# Nanobody edits against a Collinsella multidrug transporter

The target is a multidrug transporter from Collinsella: MRDVAESDWKLFKKMLPQWQERYMEKLIGRYVEMLNGDSEASSRFWALEERINRDKLSSGVLVNDLRRSTMHREIANLLIDSVITLDDLDGFTEDIKSYAQHWTGQ

The starting nanobody, numbered sequentially along its chain, is: EVQLVESGGGVVQPGGSLRLSCAASGFTISDNRMYWYRQAAGIERELIAAITASGRTGYVDSVKGRFTISRDNSENTMYLQMNSLRAEDTGLYYCATLAKDSSGSYKFYWGQGTLVTVSS

The predicted pose of the binder on its target:
């Protein structure tokens, strides 16, 4: 796969931590809602532990093998996990926007 | 050691169907994001489908609605159901994953590929 433009790679490295923080804020909100539920305290405790173990595998939380050559795959991961939408790619080149549209069906 | 072995490729007529399998060993597929890539002659491998650990799926437009990625966690095997096949679907199909090696470092692993030929 052809390497992405340098401008796209630089922007991606800047934006990825911000997107992940935004995503983790959403997860925190879900955890708070779960913990405020009406089920038994022990049930809520263990449900939270199970949920965190699953969520930590998301591209919105897990960061590994991040290189310019892997950026296309990581964008696909972020879209599949709903960490980002097409609107989040506003400052990127048309090459990146076109690639991303193939994954969302838009 | 992490291994991926594809099977199920073959020759089919346009409009036909095939089901590809990707048998995994050395890791648990339900803990990992899994991918299908396709490589046509003279072209770089392209990512066409993915399934997440939680079971969410994604597809490129060219296969959406015709291909379905799935998995059987008890058999540690991923599948690609390919329907309404077209000549442009001809190529070598690879499964892939990002998984930890024995040292605990993440590495991207490929299978050897299975050939799909769609010809009239």
């Amino acid at each position: 796969m052809r390497d992405v433009a340098e401008s796209d790679w630089k922007l991606f490295k800047k934006m990825l931590p911000q997107w992940q923080e935004r995503y983790m804020e959403k997860l925190i909100g879900r955890y708070v809602e779960m913990l405020n539920g009406d089920s038994e305290a022990s049930s809520r405790f263990w449900a939270l532990e199970e949920r965190i173990n699953r969520d930590k595998l998301s591209s919105g939380v897990l960061v590994n093998d991040l290189r310019r050559s892997t950026m296309h795959r990581e964008i696909a991961n972020l879209l599949i996990d709903s960490v980002i939408t097409l609107d989040d790619l506003d400052g990127f080149t048309e090459d990146i926007k076109s690639y991303a549209q193939h994954w969302t069906g838009q | 050691e992490v291994q991926l072995v594809e099977s199920g490729g073959g020759v089919v007529q346009p409009g036909g169907s095939l089901r590809l399998s990707c048998a995994a060993s050395g890791f648990t597929i339900s803990d990992n994001r899994m991918y299908w890539y396709r490589q046509a002659a003279g072209i770089e491998r392209e990512l066409i489908a993915a399934i997440t650990a939680s079971g969410r799926t994604g597809y490129v437009d060219s296969v959406k609605g015709r291909f379905t990625i799935s998995r059987d966690n008890s058999e540690n095997t991923m599948y690609l159901q390919m329907n309404s096949l077209r000549a442009e679907d001809t190529g070598l199909y690879y499964c892939a994953t990002l998984a930890k090696d024995s040292s605990g470092s993440y590495k991207f692993y490929w299978g050897q590929g299975t050939l799909v030929t769609v010809s009239s």

All structures and effects on binding described here are computed predictions, not laboratory measurements.

## CDR3 and CDR2

What does Leu98Val, in the binder's CDR3, do to the starting design? The mutant ranks worse, so the start remains the incumbent, the best design so far. Leu98 rests against target Asn64, whereas the valine version cannot be placed reliably on the target. The shorter side chain may give up useful packing.

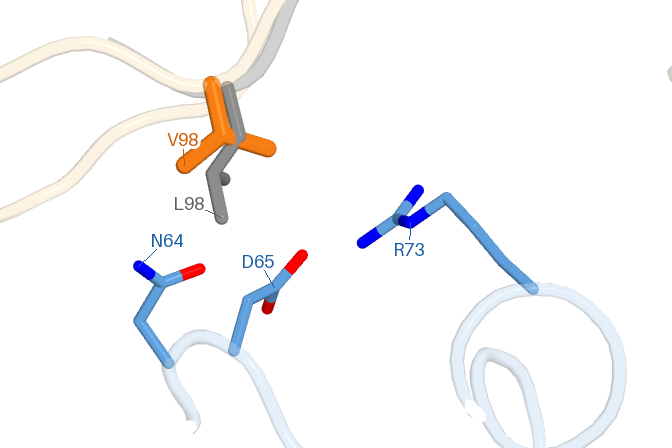
Leu98Val is shown near target Asn64, Asp65 and Arg73, with the old side chain gray, the new one orange and target residues blue. Each close-up shows one of several predicted models, with close polar atoms joined by dashes; the text counts only contacts that most of the models share.

How does Gly58Asp, in CDR2, fare? It ranks far worse and is dropped. Gly58 only grazes target Ile80 and Trp103, and with aspartate the binding mode becomes uncertain. A carboxylate, which is costly to strip of water, probably suits these hydrophobic neighbours poorly.

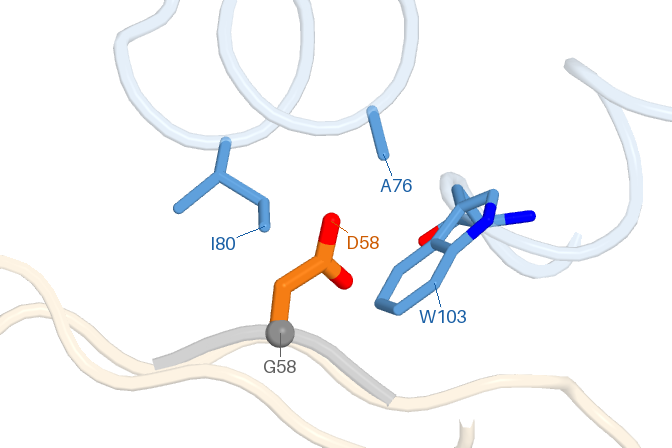
Gly58Asp is laid onto the earlier design's pose beside target Ala76, Ile80 and Trp103.

What about Tyr35Gln/Gly58Trp, spanning CDR1 and CDR2? This pair ranks far worse than the incumbent. Binder Tyr35 lies against target Arg73 and hydrogen-bonds to Asn77, while the mutant has no dependable placement. Losing the ring at 35, crowding target Ile80 and Trp103 from 58, or both could be responsible.

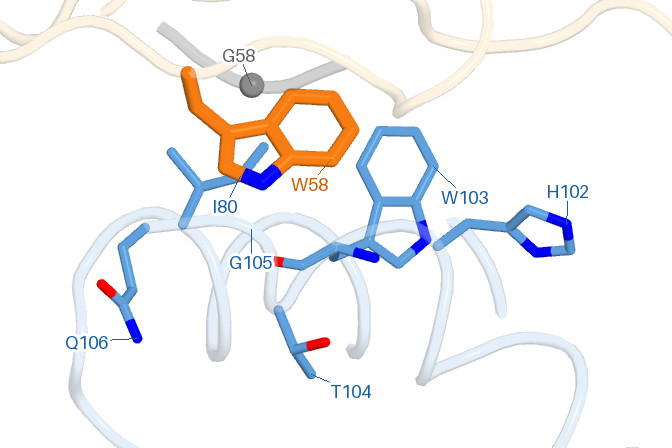
Gly58Trp appears with target residues including Ile80, His102 and Trp103.

Where does Ala50Tyr/Phe108Tyr, in CDR2 and CDR3, stand? It ranks far worse, leaving the incumbent in place. Ala50 brushes target Ile80 and Trp103, and Phe108 leans on target Arg73. Both edits add bulk and a hydroxyl group, but the resulting complex is too uncertain to show which causes trouble.

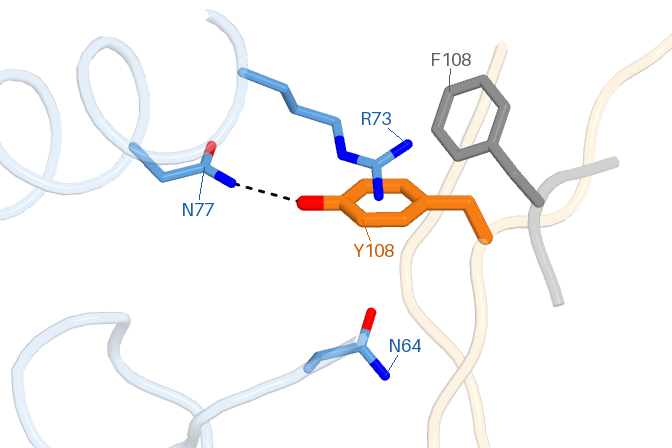
Phe108Tyr is drawn with target Asn64, Arg73 and Asn77.

## Around the target helix from Arg73 to Asp81

What follows from reversing a CDR1 charge with Arg33Glu? The mutant ranks far worse. Arg33 packs against and hydrogen-bonds to target Asn77, and forms a salt bridge with target Asp81. Glutamate yields no trustworthy arrangement, plausibly because attraction to Asp81 turns into repulsion.

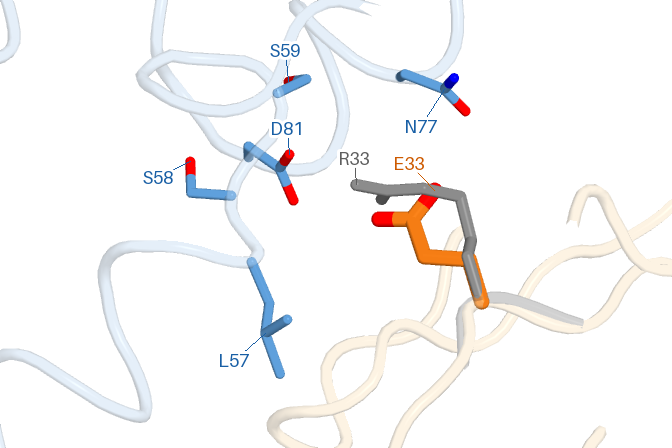
Arg33Glu is overlaid on the earlier design's pose near target Leu57, Ser59, Asn77 and Asp81.

How does Tyr35Phe/Gly58Leu compare? It ranks far worse and is set aside, with no clear binding mode. Phenylalanine lacks the hydroxyl that Tyr35 can offer target Asn77, and leucine adds volume beside target Ile80 and Trp103. Because the edits arrive together, the value of the hydroxyl alone stays unknown.

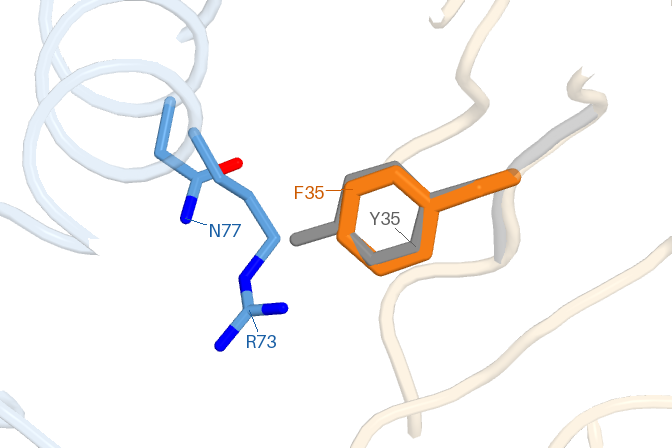
Tyr35Phe is laid onto the earlier design's pose with target Arg73 and Asn77.

What happens with Arg33Ile/Phe108Glu, in CDR1 and CDR3? The mutant ranks far better and becomes the incumbent. Ile33 still touches target Asn77, though arginine's hydrogen bond and its salt bridge to Asp81 are gone. Glu108 keeps the packing against target Arg73 and adds salt bridges to Arg67 and Arg73.

Elsewhere, binder Asp31 meets target Leu57, binder Tyr35 settles against target Asn77, and framework Tyr37 hydrogen-bonds to target Arg73. An acid is a natural partner for this basic patch, but neither edit can take the credit alone.

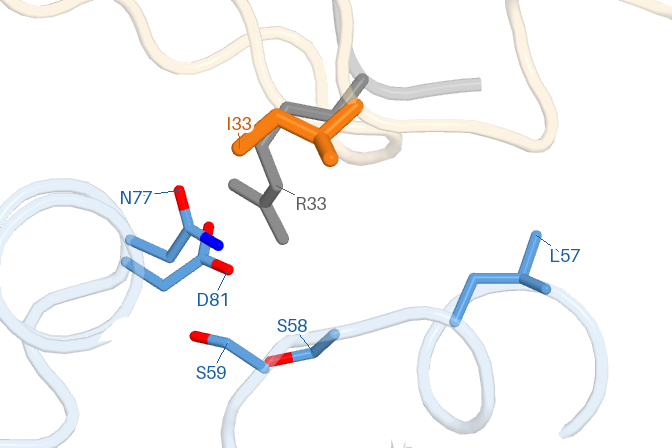
Arg33Ile is shown among target Leu57, Ser58, Ser59, Asn77 and Asp81.

## The target loop at Asn64 and Asp65

What does Leu98Val do in this new background? It ranks better and is carried forward. Leu98 now only skims target Asn64 and Arg73, while valine fits against Asn64 and Asp65. The same edit ranks worse in the starting design, which suggests that the residues at 33 and 108 alter how CDR3 meets this loop.

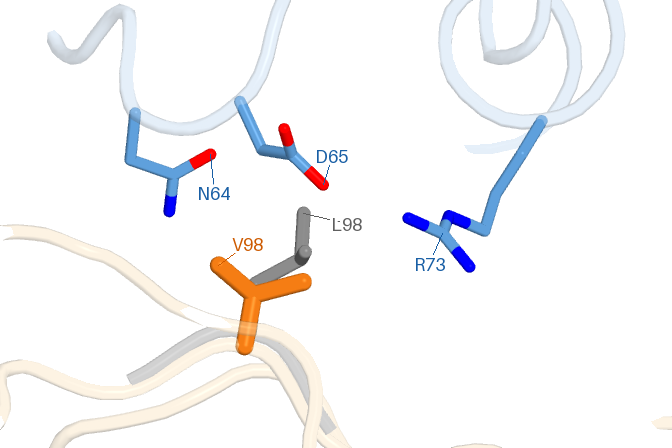
Leu98Val appears beside target Asn64, Asp65 and Arg73.

And Val98Tyr, at the same position? Tyrosine ranks far worse, so valine stays. The ring still contacts target Asn64 and Asp65, but binder Glu108 loses its salt bridge to target Arg67. A large side chain can apparently keep its own contacts while disturbing a neighbour's.

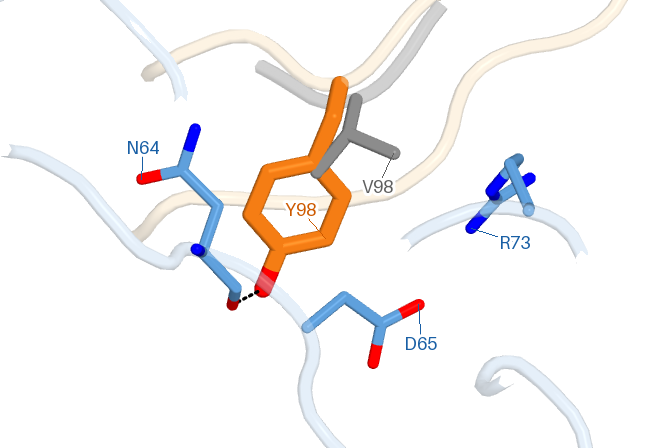
Val98Tyr is drawn with target Asn64, Asp65 and Arg73.

## CDR2 and CDR1

How does Ser54Ala, in CDR2, affect the ranking? It ranks about the same, and the incumbent keeps serine. Binder Ser54 sits against target Arg54, which alanine hardly reaches, while framework Val60 gains contact with target Trp103. The loss and the gain may offset each other.

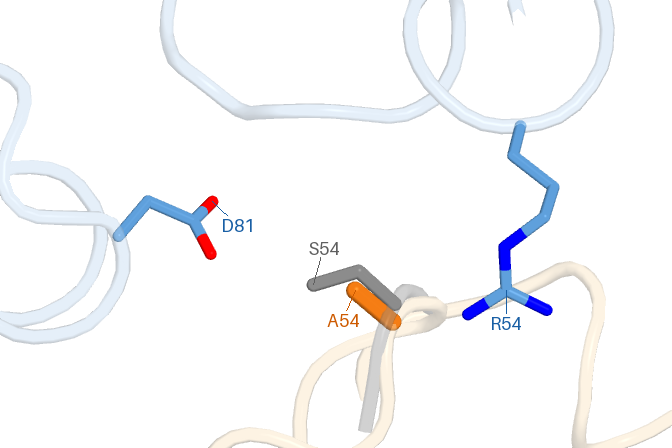
Ser54Ala is shown with target Arg54 and Asp81.

What comes of Asp31Tyr/Gly58Asp, in CDR1 and CDR2? Together they rank far worse. In the incumbent, Asp31 lightly touches target Leu57, as Gly58 does Ile80 and Trp103; the mutant's position is unresolved. Gly58Asp alone ranks far worse in the starting design and could account for this, so little can be concluded about Tyr31.

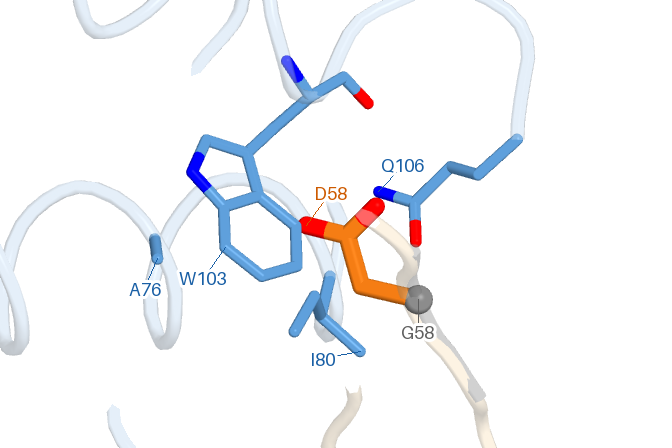
Gly58Asp is overlaid on the earlier design's pose near target Ala76, Ile80, Trp103 and Gln106.

How does Tyr35Gln fare by itself? It ranks far worse than the incumbent. Tyr35 lies across target Arg73 and Asn77 and hydrogen-bonds to the latter, whereas no reliable complex emerges with glutamine. An amide can form hydrogen bonds too, but probably cannot replace the ring's reach and broad surface.

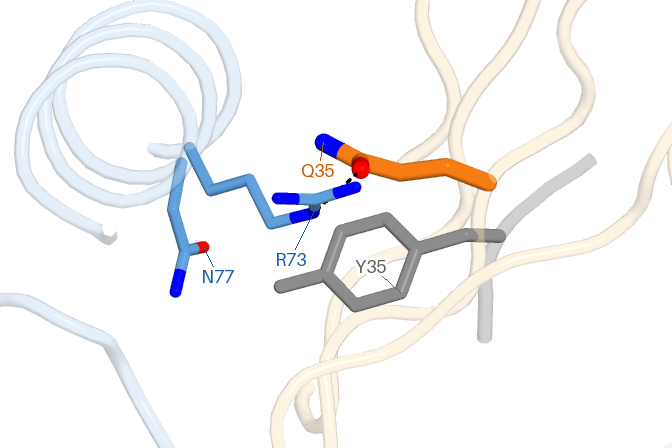
Tyr35Gln appears next to target Arg73 and Asn77.

## Across the three CDRs

What is the effect of Glu108Gln, in CDR3? The mutant ranks far worse. Glu108 forms salt bridges with target Arg67 and Arg73, despite the like charge of target Asp65 nearby. Glutamine is almost the same shape but neutral, and leaves the binder's placement in doubt, which points to the charge as the important feature.

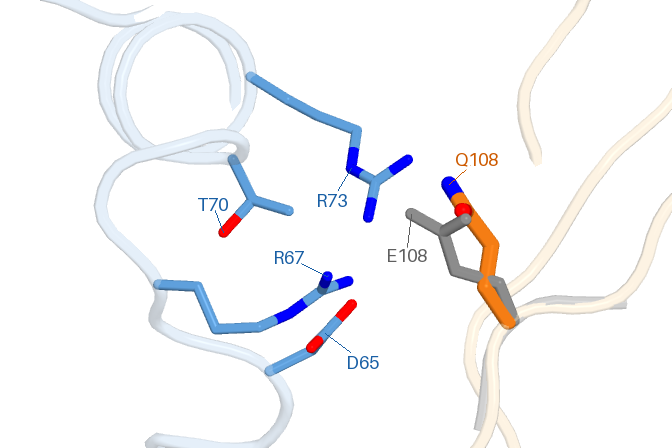
Glu108Gln is laid onto the earlier design's pose among target Asp65, Arg67, Thr70 and Arg73.

Where does Gly58Tyr, in CDR2, land? It ranks far worse, and glycine is retained. A ring might seem a good partner for target Ile80 and Trp103, which glycine scarcely contacts, yet no convincing fit is found. With acidic and aromatic replacements each faring badly alone, lack of room or a need for glycine's backbone flexibility is the likelier explanation.

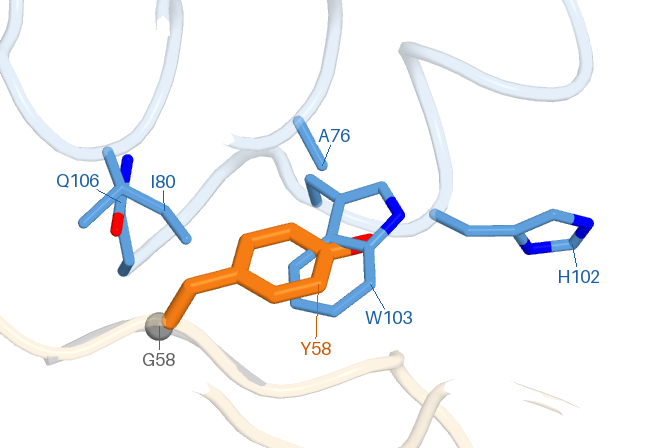
Gly58Tyr is overlaid on the earlier design's pose near target Ala76, Ile80, His102 and Trp103.

What about Glu108Asn, back in CDR3? This mutant also ranks far worse, and its binding geometry is uncertain. Asparagine is shorter than glutamate and uncharged, so it cannot reproduce the salt bridges to target Arg67 and Arg73. As with glutamine, polarity alone seems insufficient.

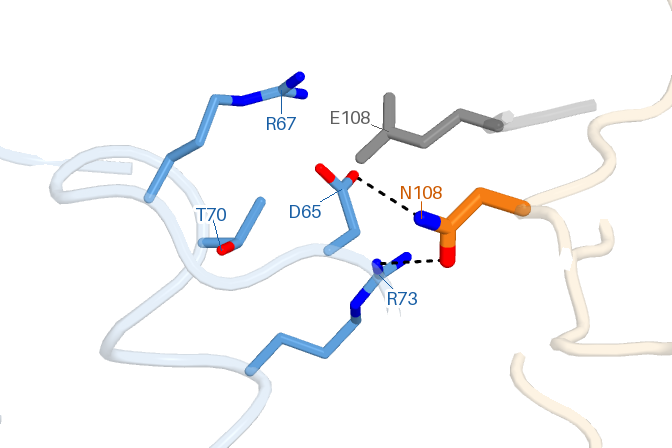
Glu108Asn is drawn with target Asp65, Arg67, Thr70 and Arg73.

How does the design respond to Tyr35Lys, in CDR1? It ranks far worse, so tyrosine stays. Lysine keeps a hydrogen bond to target Asn77 but loses the packing against Arg73 and Asn77, and the binder shifts. Binder Ile33, Tyr37 and Ala53 lose their respective contacts with target Asn77, Arg73 and Leu57.

In the shifted arrangement, framework Glu44 gains a salt bridge to target Arg67 and a hydrogen bond to Ser69, and binder Tyr59 pairs backbone to backbone with target His102. These contacts apparently do not make up for the losses.

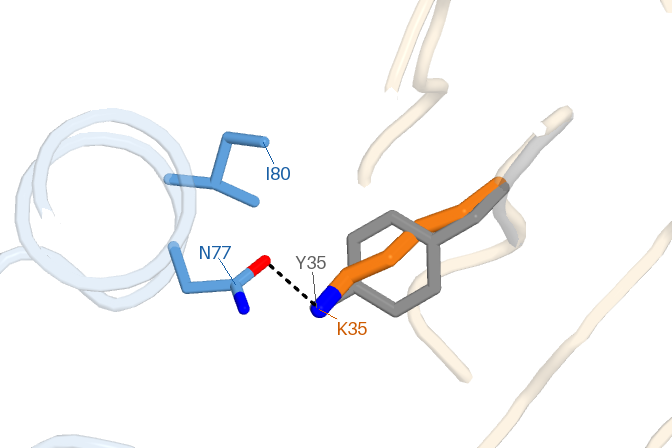
Tyr35Lys is shown near target Asn77 and Ile80, with the old binder laid onto the new pose.

What does Ser105Arg, in CDR3, change? The mutant ranks about level with the incumbent and is not adopted. Neither serine nor arginine makes a consistent contact with the target, so the added charge probably lies outside the interface.

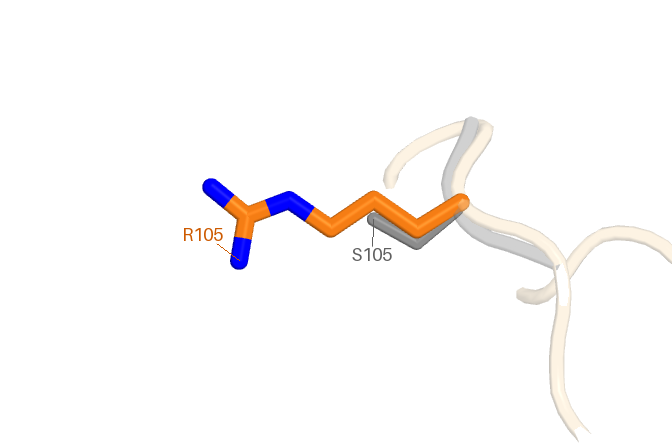
Ser105Arg is shown with no target residue close enough to be drawn.

How does Ile33Asn, in CDR1, compare? It ranks better and becomes the incumbent. Ile33 rests against target Asn77, while Asn33 only brushes Leu57, Ser59 and Asn77, so its own contacts do not explain the gain.

Elsewhere, binder Asp31 gains a salt bridge to target Arg54, the backbone of binder Ala53 hydrogen-bonds to that arginine, and framework Leu47 meets target Arg73. Binder Arg56 loses its hydrogen bond to the backbone of target Ile80 and its packing against Asp81. A small polar residue at 33 may let the surrounding loops settle more favorably.

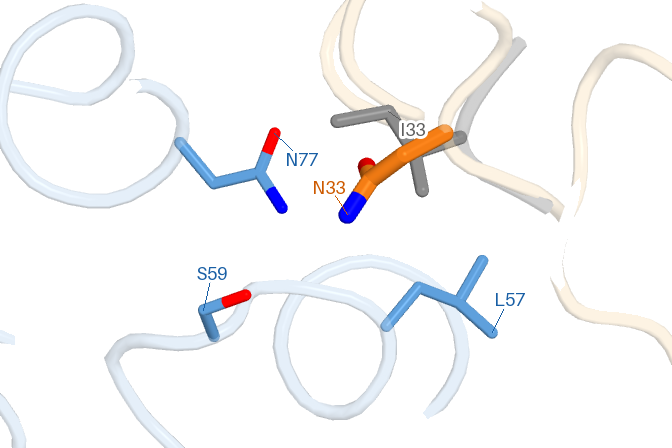
Ile33Asn appears with target Leu57, Ser59 and Asn77.

## The whole interface

The best design overall carries Arg33Asn/Leu98Val/Phe108Glu, ranks far better than the start and has a confidently predicted interface. Its sequence is: EVQLVESGGGVVQPGGSLRLSCAASGFTISDNNMYWYRQAAGIERELIAAITASGRTGYVDSVKGRFTISRDNSENTMYLQMNSLRAEDTGLYYCATVAKDSSGSYKEYWGQGTLVTVSS

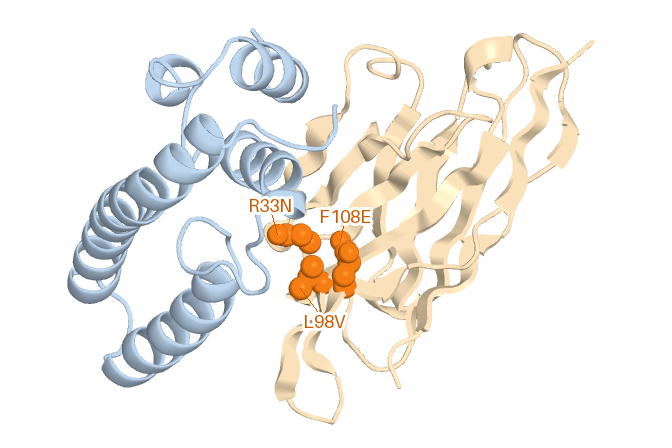
The final complex shows the target in pale blue and the binder in pale orange, with side chains that differ from the start as orange spheres.

The predictions favor a binder built around target Arg73 and Asn77. Binder position 108 calls for glutamate, pairing with target Arg67 and Arg73. Position 35 calls for tyrosine, covering Arg73 and Asn77 and hydrogen-bonding to Asn77. With those in place, compact valine is preferred at 98, against target Asp65, and neutral asparagine at 33. Position 58 is best left as glycine.

Other modelled contacts surround these, though their individual worth is mostly untested. Binder Asp31 and Ala53 engage target Arg54 and Leu57, and binder Thr52, Ser54 and Arg56 meet the patch at target Ile80 and Asp81. In the framework, Tyr37 and Leu47 reach target Arg73, while Leu47, Val60, Asp61 and Lys64 line the target stretch from His102 to Thr104.

For predicted binding, the choices to avoid are neutral amides at 108, glutamine or lysine at 35, glutamate at 33, tyrosine at 98, and acidic or bulky side chains at 58.